# Shaping a minibinder against a Brevundimonas response regulator

The target was a response regulator from Brevundimonas sp., or possibly one domain of that protein. Its binding site spanned helices and neighboring loops, mixing hydrophobic side chains with charged ones.

Target sequence: MTTPNPPDVNPVLDGKVVLLIEDDAVMLRALGHAFQQAGCRVVGARDGDEGLNRFAERSPDLVVTDILMPNREGVETILAIKARAPEVKILAISGGGRLGAEEVLSLAGRLGADAVLPKPFRSAQIIAVACRLLQPGGQTAEG

The starting design was a minibinder of 64 residues in three helices.

Starting sequence: MSSRLRERVARGLRRLAAARSRIVRRQGGRVSRSVRRFLPSTRRTMARLAAEDPEFAAEVLERL

This is the structural model for those sequences.
């Protein structure tokens, strides 16, 4: 009898390293759990400076970053990462019903994020976007 | 930095400024506080990048 794969493990994501940059501790924990359930190794950061330090310690396969954090901008983080490792995939998130957030997410996509996903979203949505970014041949999610 | 690269960066920064203005106008001048802070800060970030790595900045800005 072979051991079945654990539920929720995603073959594309299994073994991938994901850096999550999110100042909301509850959201950071929830995202971390979703990616861990998908088989990822997760590194968390509560702001862009911590995120860049974690990035320098270990090059992730995917960076997920909030772009509307109060103390720092996700676009500066995105550009710093792209300047150093242009092949790392970046998923920008933001929103929470803020007026104009969708437009600035679009701007973040044009400035370097490989995909954008407005809040609120379900765990399945962000896992699906991450899978599209990291599967062979995948470059930029439509959107 | 060559004069051609300087021109590409300058044009890109003007395009960024135009994009920022369109975002505010599309919302009727009413954007959340975090978005209102984001837009000028993005301009400053790109200007700093252009000083430090103008070739990369030009490439990024040309996607606008």
């Amino acid at each position: 009898m072979t051991t079945p794969n654990p539920p929720d493990v995603n073959p594309v994501l299994d073994g991938k390293v994901v850096l999550l940059i999110e100042d909301d501790a509850v959201m950071l924990r929830a995202l971390g759990h979703a990616f861990q359930q998908a088989g990822c190794r997760v590194v968390g950061a509560r702001d862009g400076d911590e995120g860049l330090n974690r990035f320098a310690e270990r090059s992730p396969d995917l960076v997920v970053t909030d772009i509307l954090m109060p103390n720092r901008e996700g676009v500066e983080t995105i550009l710093a990462i792209k300047a150093r490792a242009p092949e790392v995939k970046i998923l920008a998130i933001s929103g929470g019903g803020r007026l104009g957030a969708e437009e600035v997410l679009s701007l973040a996509g044009r400035l370097g994020a490989d995909a954008v996903l407005p809040k609120p979203f379900r765990s399945a949505q962000i896992i699906a976007v991450a899978c599209r970014l990291l599967q062979p041949g995948g470059q930029t999610a439509e959107g | 930095m060559s004069s051609r690269l300087r021109e590409r960066v300058a044009r890109g920064l003007r395009r960024l400024a135009a994009a920022r203005s369109r975002i505010v106008r599309r919302q009727g001048g009413r954007v959340s506080r975090s978005v209102r802070r984001f837009l000028p800060s993005t301009r400053r970030t790109m200007a700093r990048l252009a000083a430090e790595d103008p070739e990369f900045a030009a490439e990024v800005l040309e996607r606008l």

None of these binders was made or tested, so every structure and binding effect is a prediction. Each candidate was built from the running best and compared with it. Residues numbered up to 64 here are the binder's, and higher numbers are the target's.

## Helix 2 and its neighbors

The first candidate was S34F+V60L. In the binder's helix 2, Ser34 had hydrogen-bonded to target Arg98, while Val60 in helix 3 had rested against target Leu79 and Leu111. The predicted effect of the pair on binding was detrimental. No reliable bound arrangement emerged. Phenylalanine cannot make serine's side-chain hydrogen bond, and leucine needs more room than valine, so either replacement could have been responsible.

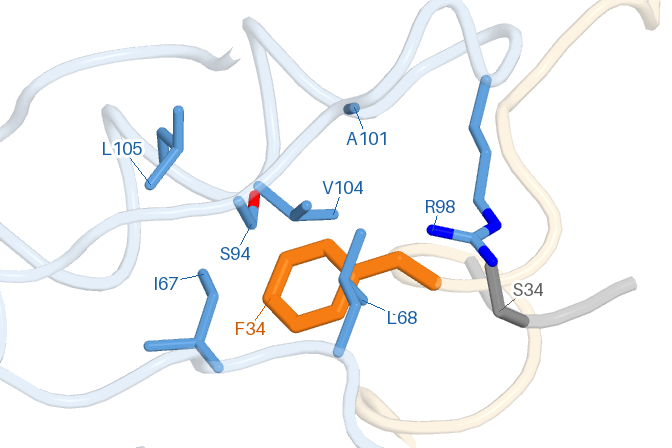
S34F overlaid on the earlier pose near target Leu68 and Arg98, with the old side chain gray, the new one orange and target residues blue. Only one of the repeated predictions is pictured each time, with dashes for its possible hydrogen bonds; the text follows the consensus of the predictions, so the two can differ.

V35A changed a helix 2 valine that had nestled against target Leu68, Gly100 and Val104. The bottom line on V35A was poorer predicted binding. The candidate could not be placed on the target with confidence. Alanine was probably too small to cover the nonpolar patch that the branched valine had reached.

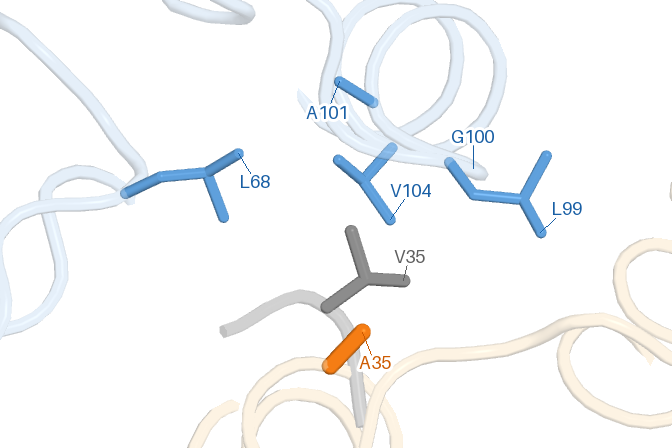
V35A overlaid on the earlier pose, beside target Leu68, Gly100 and Val104.

L16M+Q27H altered helix 1, where Leu16 had touched target Leu107, and Gln27 had lain against target Gly100 and hydrogen-bonded to Glu103. The pair rendered the binder more potent in its predicted binding, and both replacements entered the running best.

His27 kept the hydrogen bond and lay across target Leu99, Gly100 and Glu103, whereas Met16 only grazed Leu107. Elsewhere, binder Arg26 gained contact with Glu103, and binder Phe38 lost contact with Ile67. The histidine ring plausibly helped by adding surface while remaining polar, although neither replacement was tried alone.

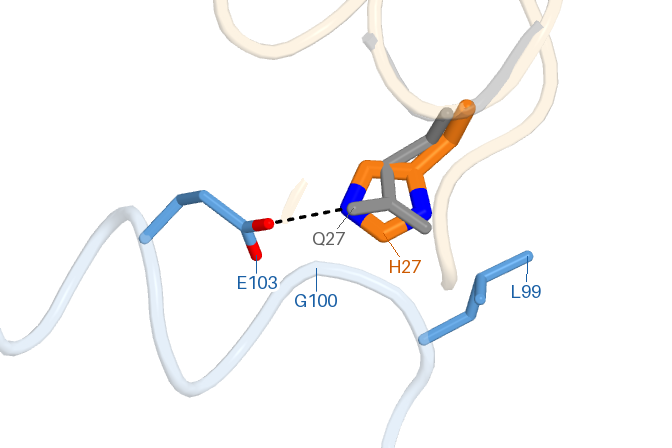
Q27H beside target Leu99, Gly100 and Glu103.

## The binder's loops and helix 1

L64F replaced the binder's terminal leucine, which had leaned on target Leu111. Its computed effect on binding was unfavorable. The complex became uncertain, leaving no new contacts to interpret. A rigid aromatic ring may have fitted this spot less easily than leucine.

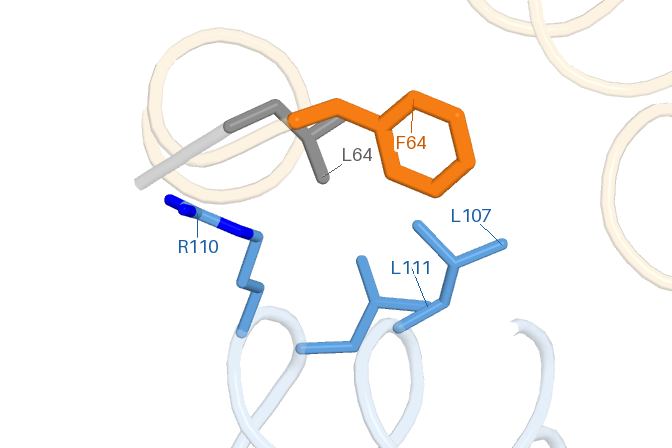
L64F with target Leu107, Arg110 and Leu111.

S32N changed the loop leading into helix 2. Binder Ser32 had touched target Arg98 and hydrogen-bonded to the backbone of Leu99, partly through its own backbone. The bottom line was weaker predicted binding. No dependable pose was found. Asparagine has the same backbone groups as serine, so its larger side chain may have disturbed the close approach of the two loops.

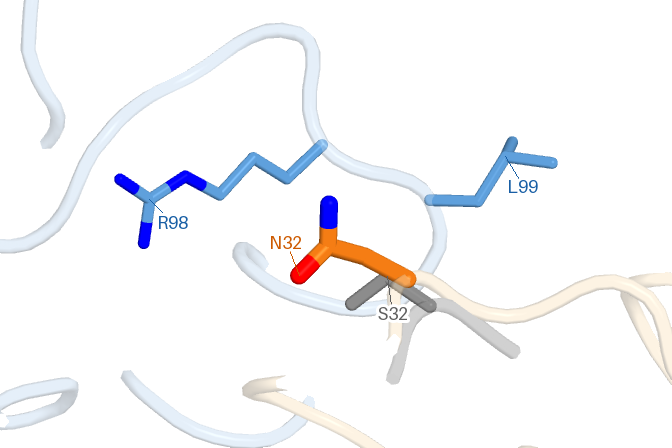
S32N next to target Arg98 and Leu99.

R20S replaced a helix 1 arginine that had made no lasting contact with the target. It rendered the binder more potent in the predictions and was carried forward. Ser20 had no steady partner either, but binder Met16 now settled against target Leu107, and binder Phe38 regained target Ile67. Any benefit was presumably indirect, since contacts at position 20 did not explain it.

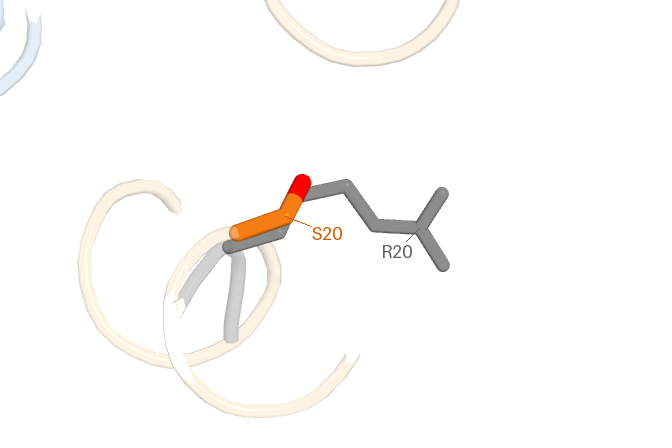
R20S, with no target residue near enough to be drawn.

## The hydrophobic surface and helix 3

V35Q returned to the helix 2 valine, which in the running best sat against target Gly100 and Val104. The modelled effect on binding was strongly detrimental. The binder no longer had a well-defined position. Glutamine is longer and more polar than valine, and together with the alanine result, this suggested a snug site that suited a compact, branched hydrophobic residue.

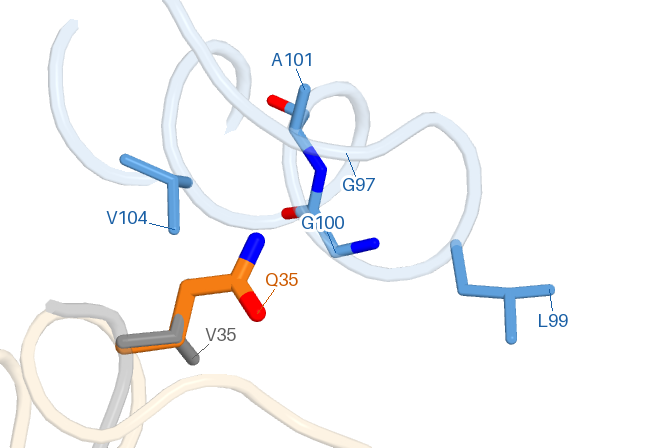
V35Q among target Leu99, Gly100, Ala101 and Val104.

R63M removed a helix 3 arginine that had hydrogen-bonded to the backbone of target Arg110. The net result was poorer predicted binding. Met63 lay against Arg110, and binder Val35 picked up target Leu68, but the hydrogen bond was gone. The added nonpolar contact apparently did not make up for what arginine had supplied.

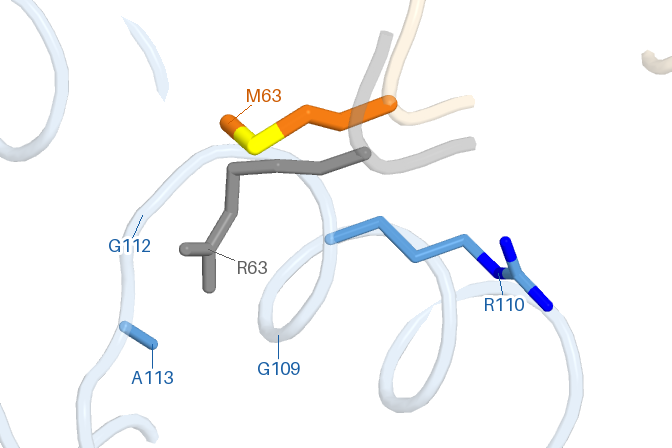
R63M near target Gly109, Arg110 and Gly112.

V60A+R63K changed two helix 3 residues: Val60, which had touched target Leu79 and Leu111, and Arg63, with its bond to the Arg110 backbone. The pair left the binder less potent in its computed binding. Ala60 only brushed target Arg110 and Leu111, and Lys63 scarcely reached Arg110. Binder Met16, Val35 and Leu64 gained contacts with target Leu111, Leu68 and Leu107, respectively. Those gains seemed insufficient to offset the shorter side chains, though the cost could not be assigned to either replacement.

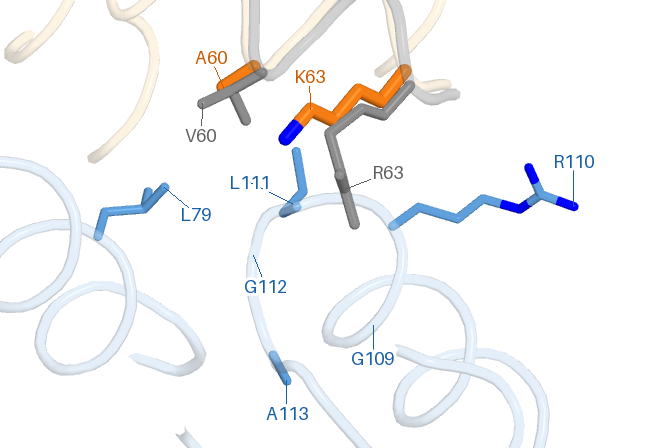
V60A+R63K with target Leu79, Arg110 and Leu111.

## Around the target's loops

H27Y+R63G replaced binder His27, which had covered target Leu99, Gly100 and Glu103 and hydrogen-bonded to that glutamate, along with Arg63, the partner of the target's Arg110 backbone. The expected effect on binding was detrimental. Tyr27 reproduced histidine's contacts, including the hydrogen bond, while Gly63 hardly met Arg110. That pointed toward position 63, especially as glycine tends to destabilize helices, but a cost from tyrosine could not be excluded.

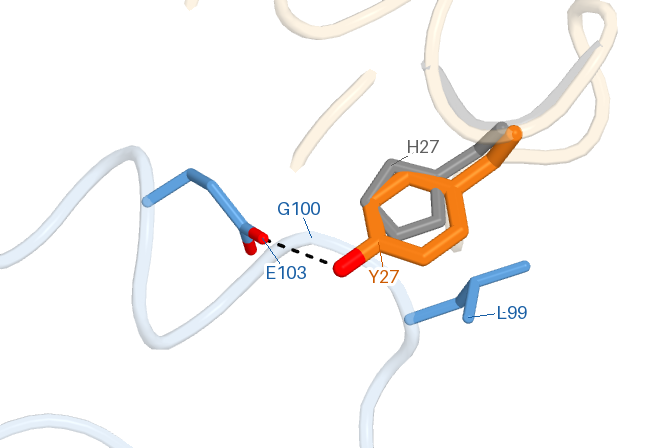
H27Y beside target Leu99, Gly100 and Glu103.

R30Y+S32I altered the binder loop in which Arg30 had lightly touched target Leu99 and Ser32 had bonded to it, backbone to backbone. The bottom line was much poorer predicted binding. There was no trustworthy pose to inspect. Isoleucine may have crowded the loop pairing, as suspected for asparagine, although the tyrosine could also have contributed.

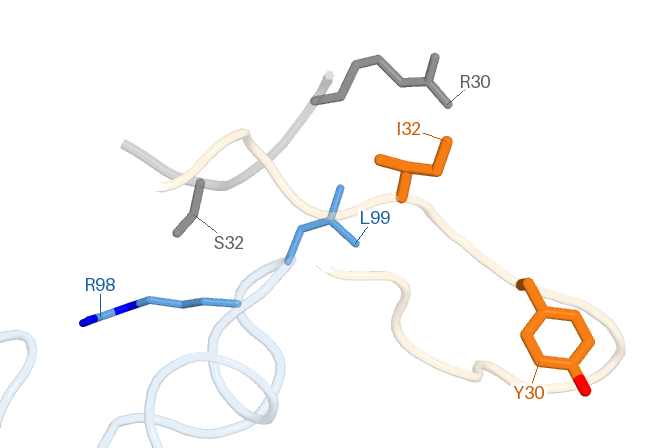
R30Y+S32I overlaid on the earlier pose, near target Arg98 and Leu99.

F38A changed a helix 2 phenylalanine that had contacted target Ile67, Leu68, Val75 and Val104. It rendered the binder far less potent in the predictions. No convincing complex remained. The ring had bridged hydrophobic residues from a target loop and the adjacent helices, and alanine's methyl group probably left much of that space empty.

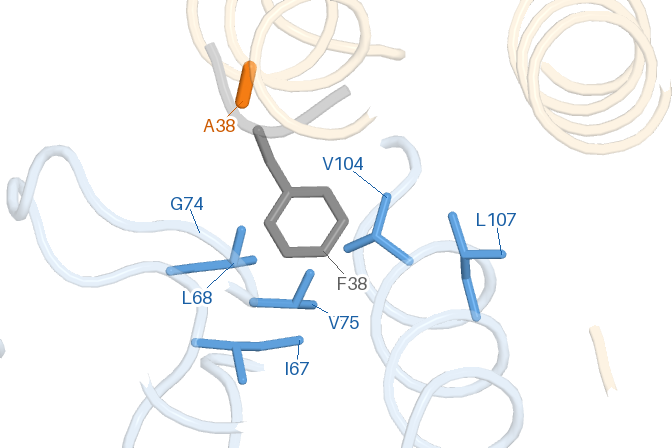
F38A overlaid on the earlier pose, among target Ile67, Leu68, Val75 and Val104.

I23K+R30L replaced Ile23 in helix 1, which had rested on target Glu103, and the loop residue Arg30, which had skimmed target Leu99. The predicted effect on binding was severely detrimental. The binder's placement was unresolved. Lysine near a glutamate might seem attractive, but losing isoleucine's nonpolar bulk could have outweighed any attraction. Removing Arg30, a change shared with R30Y+S32I, was another possible cause.

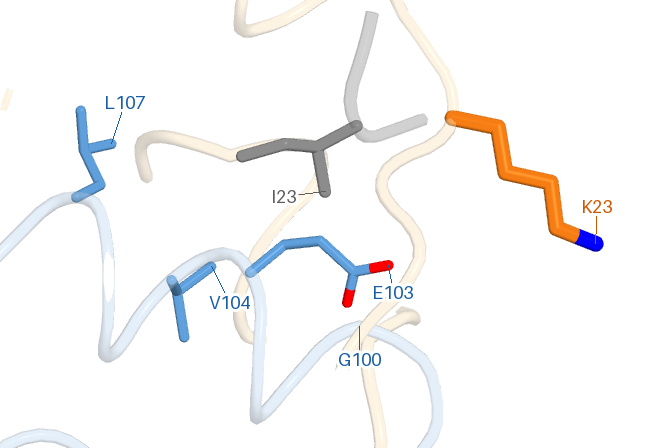
I23K overlaid on the earlier pose, near target Glu103, Val104 and Leu107.

S34E changed the helix 2 serine, which by now lay against target Leu68. The bottom line on S34E was greatly improved predicted binding, and the candidate became the running best. Glu34 kept the Leu68 contact, lay alongside target Arg98 and formed a salt bridge with it. Glutamate probably suited this position because its methylene groups could touch leucine while its negative tip reached the positive arginine.

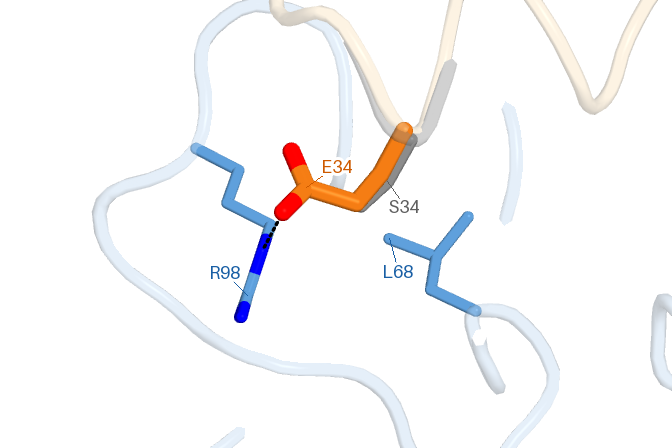
S34E with target Leu68 and Arg98.

F38W+R63N replaced binder Phe38, then in contact with target Ile67, Leu68, Glu73, Val75 and Val104, and binder Arg63, which now simply leaned on target Arg110. The pair made the binder much less potent in its modelled binding. No clear binding arrangement emerged. Tryptophan may have been too large for the space phenylalanine filled, but every earlier candidate lacking Arg63 had also fared worse, so the cause remained ambiguous.

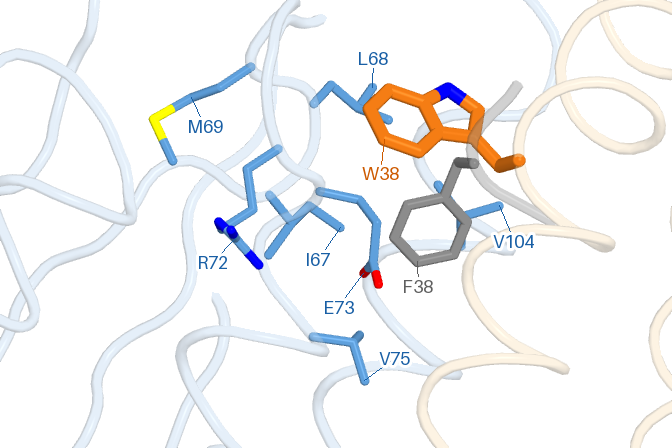
F38W overlaid on the earlier pose, among target Ile67, Leu68, Glu73, Val75 and Val104.

H27N exchanged the helix 1 histidine that had spanned target Leu99, Gly100 and Glu103 and hydrogen-bonded to Glu103. Its computed effect on binding was unfavorable. Asn27 retained only the Leu99 contact, and binder Arg26 also lost touch with Glu103. Asparagine likely lacked the reach of glutamine, histidine and tyrosine, each of which had made the hydrogen bond.

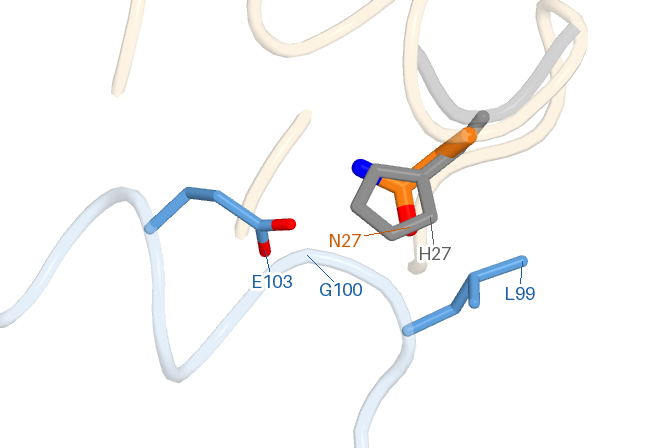
H27N beside target Leu99, Gly100 and Glu103.

R37D reversed the charge of a helix 2 arginine that had made only glancing contact with target Pro70. The bottom line was far weaker predicted binding. Asp37 had no persistent target partner, and so small a change in contacts did not explain so large an effect. Repulsion from binder Glu34 or from acidic target residues was one possibility.

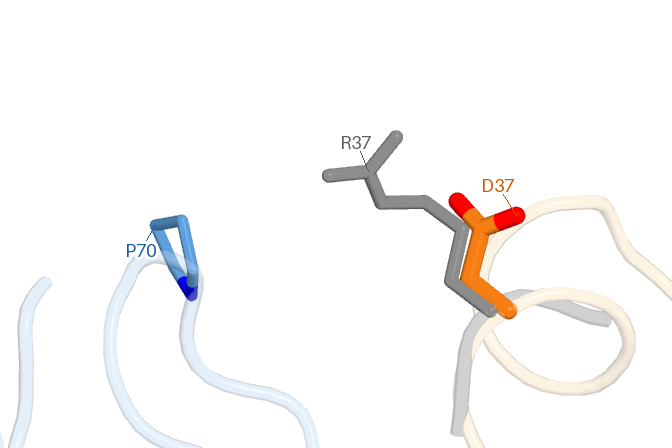
R37D near target Pro70.

## The interface as a whole

The best design overall carried L16M+R20S+Q27H+S34E. It was predicted to bind far better than the starting design, and its interface was modelled with confidence.

Final sequence: MSSRLRERVARGLRRMAAASSRIVRRHGGRVSREVRRFLPSTRRTMARLAAEDPEFAAEVLERL

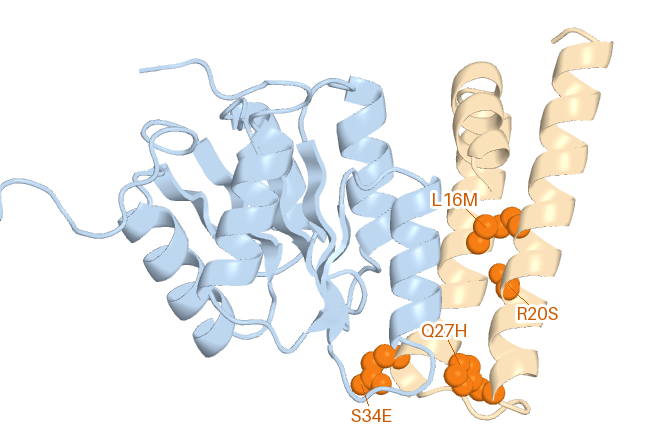
The final complex, with the target pale blue, the binder pale orange and the side chains changed by L16M+R20S+Q27H+S34E as orange spheres.

The predictions favored a closely fitted hydrophobic center on binder helix 2, with phenylalanine at 38 across target Ile67, Leu68, Val75 and Val104, and valine at 35 against Gly100 and Val104. Binder Met16, Leu39, Met46, Phe56, Val60 and Leu64 extended the nonpolar contact along the target's helices, and Ile23 rested on Glu103.

Around that center, they favored glutamate at binder position 34 to pair with target Arg98, histidine at 27 to reach Glu103, a small serine at 32 beside the Leu99 backbone, and arginine at 63 against Arg110. Serine at 20 and arginine at 37 were also preferred, for less clear reasons. In the final model, binder Thr42 and Thr45 hydrogen-bonded to target Glu73, and binder Arg48 formed a salt bridge with Glu76, though these positions were never varied.

The predictions argued against shrinking binder Phe38 or Val35, putting a long polar residue at 35, shortening His27, enlarging Ser32 or Leu64, giving up Arg63, or placing a negative charge at 37. Overall, they favored hydrophobic side chains sized to the central patch, bordered by polar ones long enough to reach the target's charged residues.